Interviewer: The target is a bacterial HTH hxlR-type domain-containing protein, with this sequence: MRVSDIAAATCSIARALGAIGDPWTLLILRELFLGQRRFEEFQAQTGMAPYLLSRRLAKLAARDIVARVPYRQRPVRYEYRLTEKGRDLHAVVVALAGWGDRWASGPEGPPLTLIHKACGQETHPVLACSACGKPVEAHDLRARIGPAMQAERRLNRERFRARTRRAARPASPDTTESAPK

The starting nanobody, numbered sequentially along its chain rather than by an antibody scheme, is: DVQLVESGGGLVQPGGSLRLSCAYSGSTSSIVFVDWYRQAPGKERELVAGILVDPDLPADSTNYADSVKGRFTISRDSAKNTVYLQMNSLKPEDTAVYYCNAYLGITTSGEDYWGQGTQVTVSS

Here is the predicted structure of the unmutated complex.
Amino acid sequence: MRVSDIAAATCSIARALGAIGDPWTLLILRELFLGQRRFEEFQAQTGMAPYLLSRRLAKLAARDIVARVPYRQRPVRYEYRLTEKGRDLHAVVVALAGWGDRWASGPEGPPLTLIHKACGQETHPVLACSACGKPVEAHDLRARIGPAMQAERRLNRERFRARTRRAARPASPDTTESAPK
Amino acid sequence: DVQLVESGGGLVQPGGSLRLSCAYSGSTSSIVFVDWYRQAPGKERELVAGILVDPDLPADSTNYADSVKGRFTISRDSAKNTVYLQMNSLKPEDTAVYYCNAYLGITTSGEDYWGQGTQVTVSS
């Protein structure tokens, strides 16, 4: 299944993966949230070939996640800034870093410390319920699937069952006897 | 406005070579990269090769689809405002209409410009 097929799905996670579901794109977002704005800094920190980096930035711009903004006029030079839509990805990036720190740390331990500006303390962001403010763990949520996604899931199931039925071989009227030889 | 004109397509035997040209004109100072795409009948358009042309970025960085790597070479002549695709060791599966595409970074979302396409046919 190609990324373009995933991006056309009704699932919001699948659609988000169409925009940011590439490892290099997530590392560019990391740099943007660390305050970097310049092409050469992204290149230095990610190791990306310039063409690939330029193409990823163009994709983020086309999806209104970053804006290409002039910062010098003679000659015109550009930097990249997160849009409001792009800044909303901060929760995704910090959650990914938190999981990485816990389960995929290198030999030196977590490489980045987050400081909460308002209280001054070292911190790690946590999920909270938007309705009541209490912490949310994995087992605290149940999901209700909407009609469009349910319909798509039914069609996917039917297509799979049809393919499985077609792939099943009919019983041969002549059982394979002794192999010649 | 940017205009793209492809040329150099044609009929060639398997194992042969062609060089495609993409001449770009108009408001070209904001072009960031130029790509070659191809589309075979009944198939989706696919990226073949791309080259970075923005003078403010690392010059002439390139990229290739796996299916053409080692056989195709993308290059440019900035004095002629032209990007080339040298296609060697051509195979029947390379048969397609080849399109040039230029990406301009003059808006926050960018703009794409497309040529009309040039036919490449590889057959005996």

How does it sit?

Designer: Every structure and outcome here is a computer prediction, not a measurement. The nanobody lies against the target helix carrying Pro50, Tyr51, Ser54, Arg55 and Ala58. Its CDR1 Phe33 rests on that helix, while its Asp35 hydrogen-bonds to Tyr51 and forms a salt bridge with Arg55. Framework residues Tyr37, Ser61 and Asn63 also meet the helix. CDR2 covers the target's Phe39 and Pro50 and pairs its own Asp54 with the target's Arg68. CDR3 reaches the target's Ala58, Ala67 and Arg68.

Interviewer: The first step changes the binder's Asp56 to Ser, in CDR2. What happens?

Designer: It is predicted to bind more tightly. The aspartate only grazes the target's Val76 and Arg77, whereas the serine's backbone hydrogen-bonds to Arg77. A smaller, neutral residue may let the loop settle closer to that strand. Ser56 is kept.

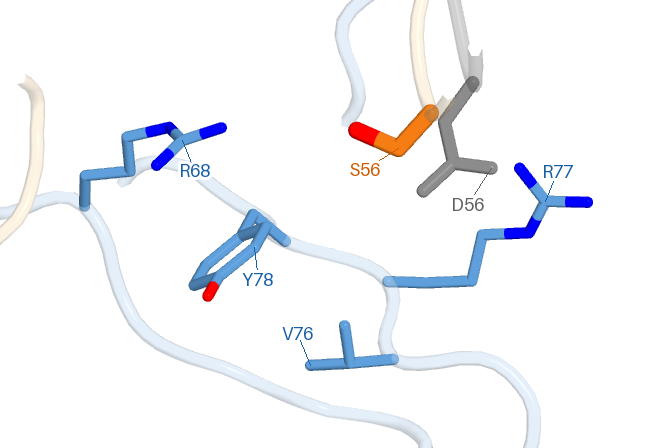
Asp56 to Ser near target Arg68, Val76, Arg77 and Tyr78, with the old side chain gray, the new one orange and target residues blue. These views use one predicted model apiece and draw its polar contacts as dashes; the text counts only contacts that most of the models share.

Interviewer: What about Gly105 to Glu with Thr108 to Trp, in CDR3?

Designer: The pair is predicted to bind far more weakly than the best design so far. Gly105 has a backbone hydrogen bond to the target's Arg68, and Thr108 rests on its Ala67. The variant has no reliable placement, so I can't describe new contacts or blame either edit. Both are dropped.

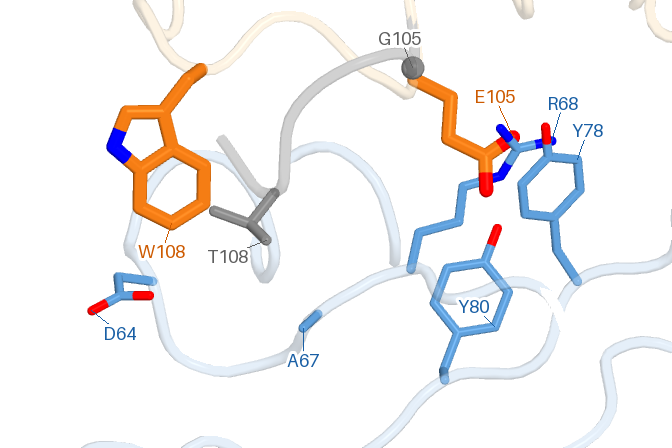
Gly105 to Glu and Thr108 to Trp, laid onto the earlier design's pose, near target Asp64, Ala67, Arg68, Tyr78 and Tyr80.

Interviewer: And Thr108 to Ile with Ser109 to Val?

Designer: Much weaker binding is predicted, and neither stays. Before the edits, Thr108 touches the target's Ala67 and Ser109 makes a backbone hydrogen bond with its Ala62. Afterward the docking is uncertain. Two greasy, branched residues may suit this bend poorly, but that is a guess.

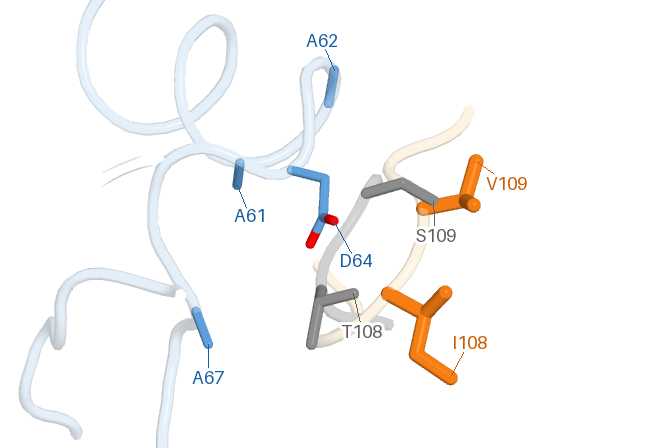
Thr108 to Ile and Ser109 to Val near target Ala61, Ala62, Asp64 and Ala67.

Interviewer: How does Gly105 to Phe fare?

Designer: It is predicted to bind more tightly, and it carries forward. Glycine offers only its backbone, while the ring lies against the target's Ala58, Ala61, Arg68 and Tyr80. Small alanines leave room for it, and tyrosine and the arginine stem offer surfaces to pack against. The binder's Ser56 also gains contact with Tyr78.

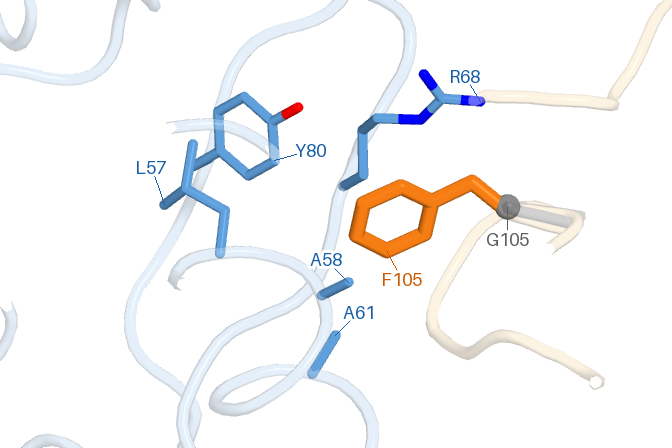
Gly105 to Phe among target Leu57, Ala58, Ala61, Arg68 and Tyr80.

Interviewer: Back in CDR2, what does Leu52 to Arg do?

Designer: Predicted binding is about the same. Leucine sits on the target's Pro50 and Tyr51, while arginine hydrogen-bonds to its Ser54 instead. The binder's Phe33 shifts from Ala58 to Ser54, and its Tyr37 loses the bond to Arg55. Gains and losses seem to cancel, so Leu52 remains.

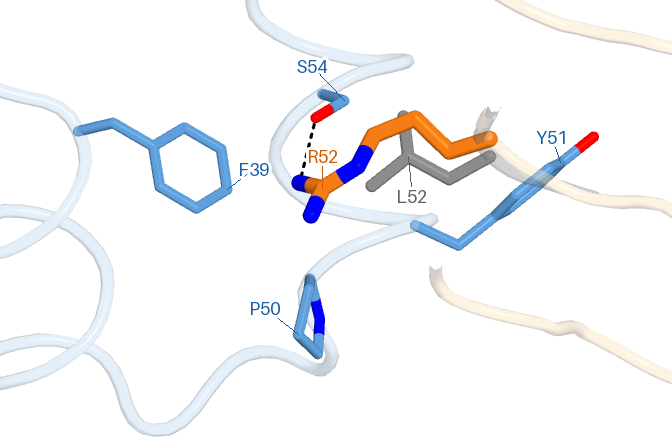
Leu52 to Arg near target Phe39, Pro50, Tyr51 and Ser54.

Interviewer: And Tyr103 to Ile, in CDR3?

Designer: This is predicted to bind more weakly. Tyrosine leans on the target's Ala58 and hydrogen-bonds to its backbone. Isoleucine, shorter and without a hydroxyl, just brushes Arg55. The lost reach probably explains the result, and the edit is set aside.

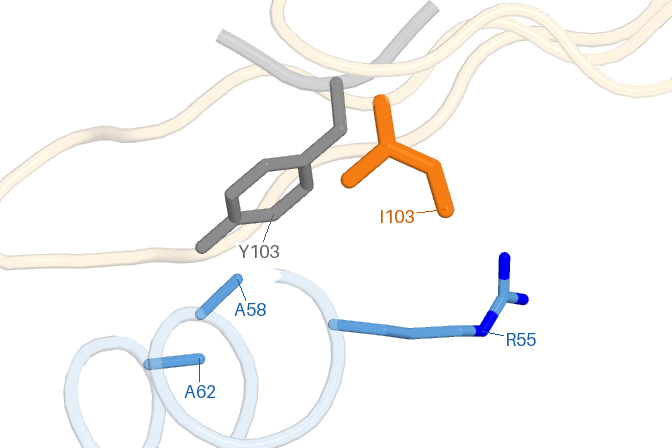
Tyr103 to Ile near target Arg55, Ala58 and Ala62.

Interviewer: Next, Ser109 to Gly with Glu111 to Phe, further along CDR3?

Designer: Together they are predicted to bind more tightly, and both are kept. The contacts don't explain it well. Neither old residue holds the target steadily, nor does Phe111, and Gly109 only skims its Ala61 and Ala62. Elsewhere, the binder's Phe33 and Leu52 gain the target's Ser54, while Phe33 leaves Ala58 and Tyr37 releases Arg55.

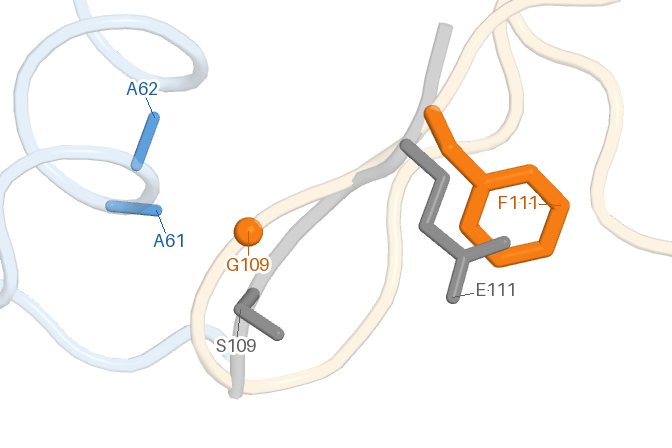
Ser109 to Gly and Glu111 to Phe, with target Ala61 and Ala62.

Interviewer: What does Tyr103 to Ile do on this version?

Designer: It is predicted to bind far more weakly, so tyrosine stays. Packing against the target's Ala58 dwindles to a light touch. The binder's Leu52 also loses Tyr51 and Ser54, and its Phe105 loses a backbone hydrogen bond to Arg68. The ring may be steadying its neighbors.

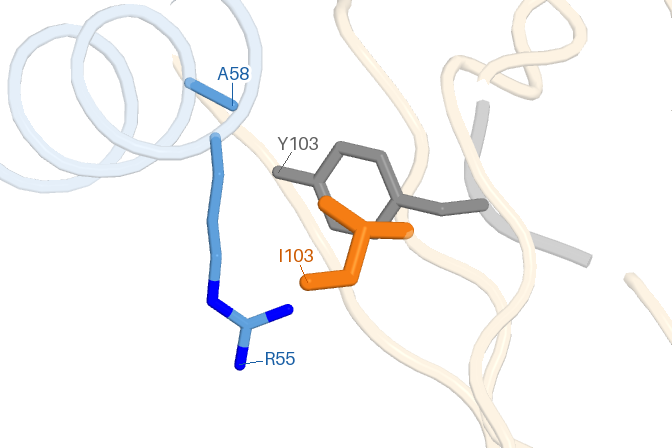
Tyr103 to Ile beside target Arg55 and Ala58.

Interviewer: Now Gly50 to Lys and Leu52 to Ile in CDR2, plus Phe105 to Leu?

Designer: The trio is predicted to bind much more weakly and is discarded. No dependable binding arrangement emerges. Gly50 lies near the target's Tyr51, so lysine might crowd it. Leu52's fit on the helix and Phe105's broad contact could suffer too, and I can't separate these effects.

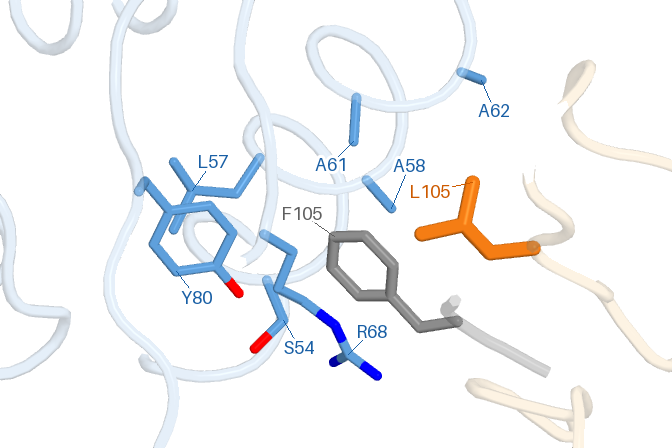
Phe105 to Leu near target Ser54, Leu57, Ala58, Ala61, Ala62, Arg68 and Tyr80.

Interviewer: What about Phe33 to Ile, in CDR1?

Designer: The prediction is weaker binding, so Phe33 remains. Both side chains meet the target's Tyr51, Ser54 and Arg55. The binder's Tyr37 regains Arg55, but its Leu52 loses Tyr51 and Ser54, and Phe105 loses its bond to Arg68. The cost may lie in those indirect changes.

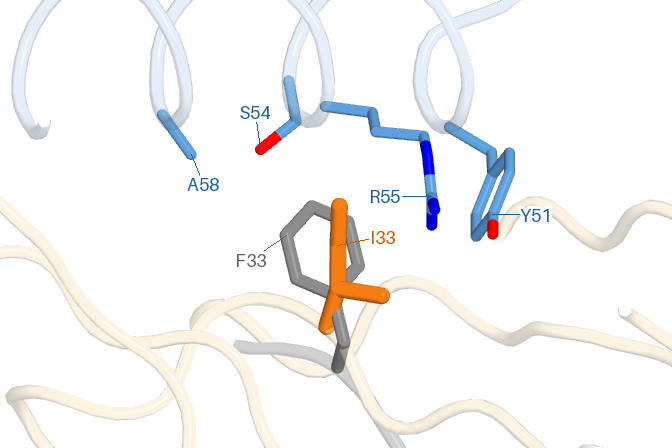
Phe33 to Ile against target Tyr51, Ser54, Arg55 and Ala58.

Interviewer: And Phe33 to Ile together with Leu57 to Ile in CDR2 and Thr108 to Gly in CDR3?

Designer: That combination is predicted to bind more tightly, and all three carry forward. Ile33 keeps the same partners, and Ile57 still sits on the target's Phe39. Gly108 replaces threonine's glancing contacts with a backbone hydrogen bond to the target's Ala61, perhaps because glycine bends more freely. The binder's Pro58, Ala59 and Phe105 gain Arg77, Pro50 and Ala67, respectively, although the previous step's losses recur. Ile33 alone was unfavorable, so its companions probably matter, but neither is isolated.

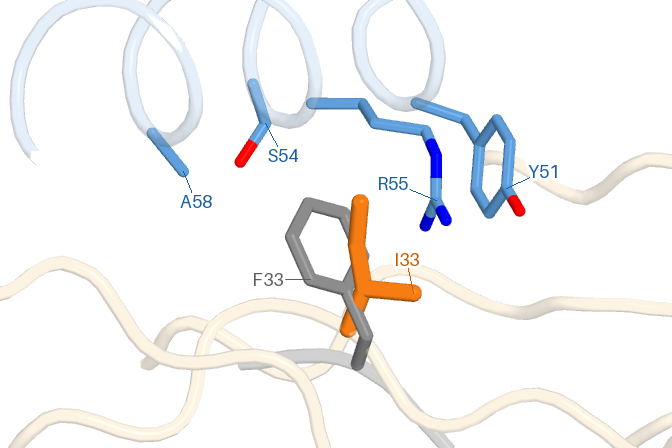
Phe33 to Ile beside target Tyr51, Ser54, Arg55 and Ala58.

Interviewer: How about Ser56 to Val with Thr107 to Phe, in CDR3?

Designer: They are predicted to bind far more weakly, and both are dropped. Thr107 hydrogen-bonds to the backbone of the target's Val66. Phenylalanine keeps contact with Asp64 and Ala67 and reaches Thr83, but lacks that bond. Val56 trades the target's Val76 for Arg68, and the binder's Gly108 loses its bond to Ala61. Extra bulk at either site could be displacing the loops.

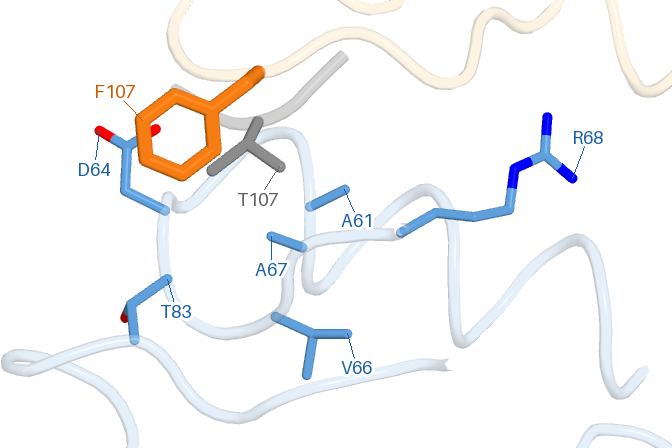
Thr107 to Phe near target Ala61, Asp64, Val66, Ala67, Arg68 and Thr83.

Interviewer: What does Gly110 to Lys do in CDR3?

Designer: It leaves predicted binding essentially unchanged. Glycine hardly reaches the target's Ala62, and lysine finds no lasting partner. A salt bridge appears between the binder's Glu44 and the target's Arg2, without evident benefit. Gly110 stays.

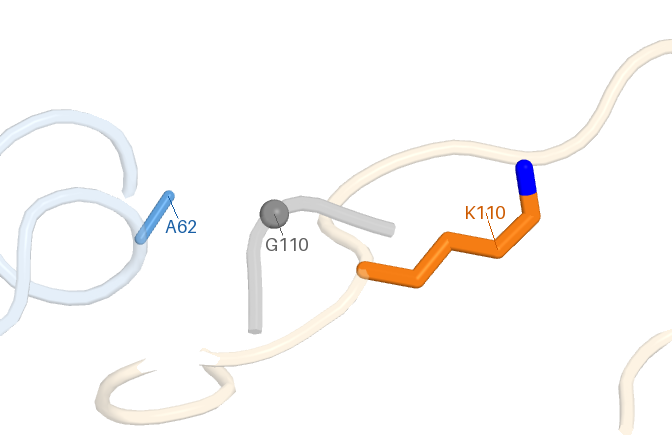
Gly110 to Lys near target Ala62.

Interviewer: And Ile106 to Val, in the same loop?

Designer: No real difference in binding is predicted. Both only graze the target's Ala61 and Ala62, so trimming a methyl group probably removes little. Ile106 is retained.

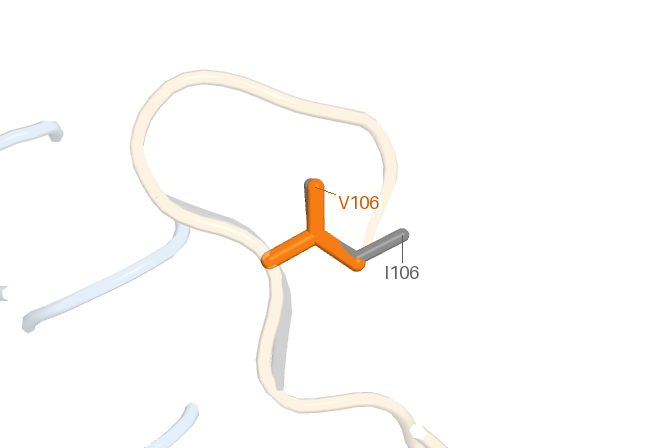
Ile106 to Val, with no target residue close enough to be drawn.

Interviewer: What happens with Phe105 to Gly?

Designer: It is predicted to bind far more weakly. The ring spans the target's Leu57, Ala58, Ala61, Ala67, Arg68 and Tyr80, whereas glycine scarcely meets Ala58 and Arg68. The binder's Thr107 also slips off Ala67. This single edit is good evidence that filling the site matters, and Phe105 stays.

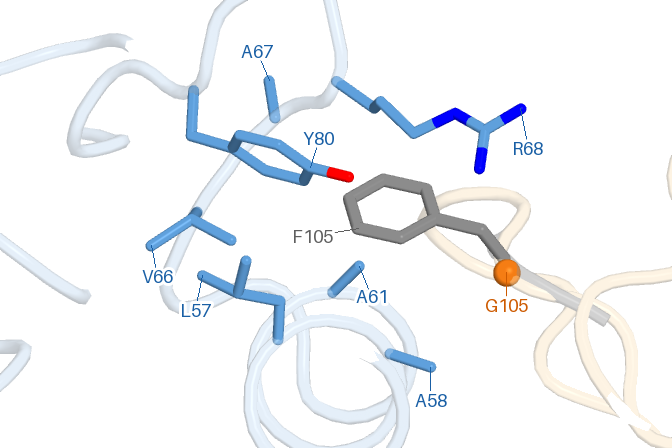
Phe105 to Gly among target Leu57, Ala58, Ala61, Val66, Ala67, Arg68 and Tyr80.

Interviewer: And Phe105 to Asp with Gly108 to Tyr?

Designer: Much weaker binding is predicted, so neither is kept. Aspartate forms a salt bridge with the target's Arg68 but gives up the rest of the ring's packing. Tyr108 loses glycine's bond to Ala61 and finds no stable contact, and the binder's Thr107 lets go of Asp64 and Val66. The charge pair apparently can't offset these combined losses.

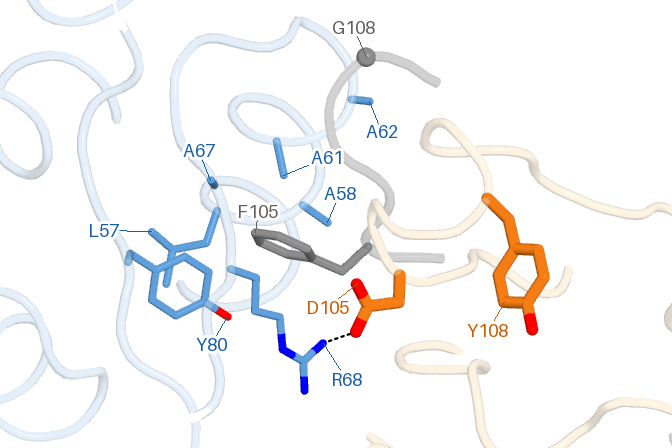
Phe105 to Asp and Gly108 to Tyr near target Leu57, Ala58, Ala61, Ala62, Ala67, Arg68 and Tyr80.

Interviewer: What about Ser56 to Ala?

Designer: Predicted binding is much the same. Alanine keeps serine's contacts with the target's Val76 and Tyr78, and its backbone bonds to Arg77. Small size seems to matter more than the hydroxyl. Ser56 remains.

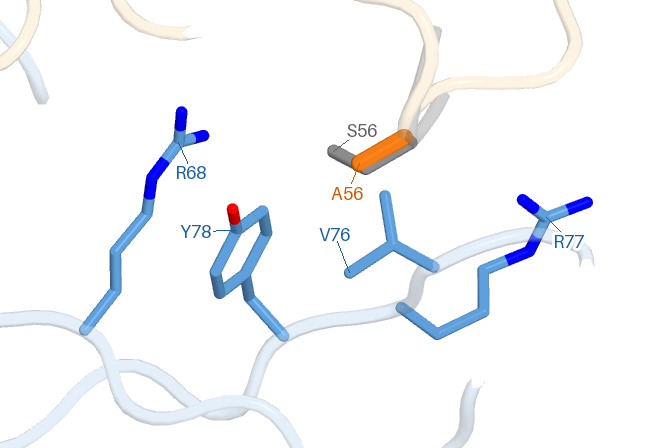
Ser56 to Ala near target Arg68, Val76, Arg77 and Tyr78.

Interviewer: And Tyr103 to Ile on the best design so far?

Designer: Here it is predicted to bind more tightly, and it is kept. Tyrosine covers the target's Arg55 and Ala58, while isoleucine holds only Arg55. The binder's Phe111 now settles on Ala58 and Lys59, and its Phe105 reaches Val66. The smaller residue may make room for Phe111. Yet Phe111 was present when this edit last fared badly, so the reversal seems to depend on the intervening edits at binder positions 33, 57 and 108.

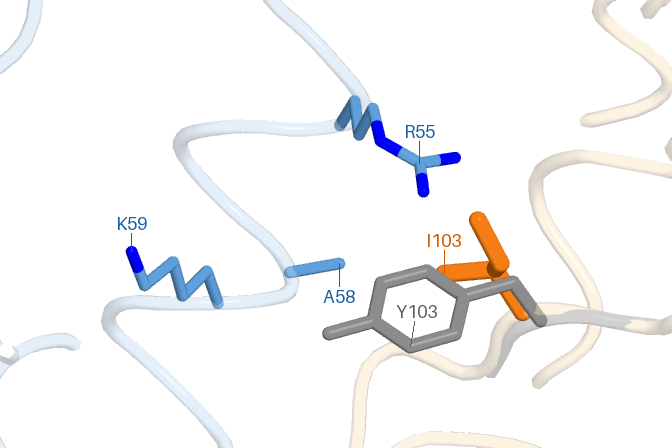
Tyr103 to Ile near target Arg55, Ala58 and Lys59.

Interviewer: Which design comes out best overall?

Designer: That one, which is predicted to bind far more tightly than the start, with a confidently modelled interface. It carries Ile33, Ser56, Ile57, Ile103, Phe105, Gly108, Gly109 and Phe111.

Its sequence is: DVQLVESGGGLVQPGGSLRLSCAYSGSTSSIVIVDWYRQAPGKERELVAGILVDPSIPADSTNYADSVKGRFTISRDSAKNTVYLQMNSLKPEDTAVYYCNAILFITGGGFDYWGQGTQVTVSS

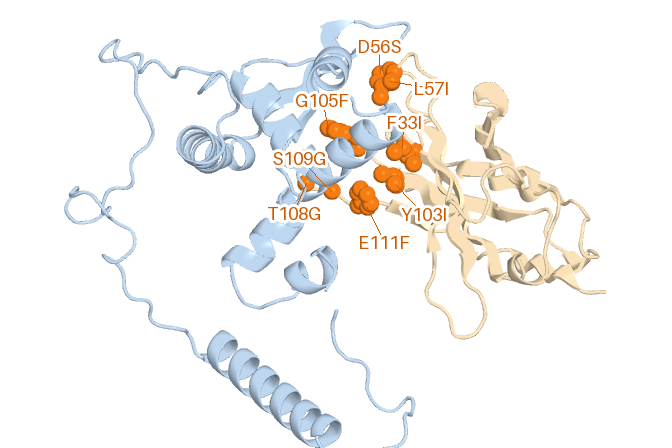
The whole final complex, with the target pale blue, the binder pale orange and side chains that differ from the start as orange spheres.

Interviewer: So what does this target want from a binder?

Designer: The predictions most clearly favor an aromatic ring at binder position 105, filling the site around the target's Ala58, Ala61, Arg68 and Tyr80. They also favor a small, neutral residue at binder position 56, against Val76 and Tyr78.

The target's Tyr51 and Arg55 are met by the binder's hydrophobic residue 33 and polar Asp35 and Tyr37, and its Arg68 by the binder's Asp54. Those polar residues were never varied, so their worth is inferred from contacts. The modelled CDR3 fits with Thr107 bonding to the target's Val66, glycines at 108 and 109, and Phe111 on the helix, though these were changed only in groups.

The predictions argue against emptying position 105, and less firmly against putting an acid there or bulk at 107 and 108. Isoleucine at 33 or 103 is favored only alongside other edits, so each needs judging in the design that will carry it.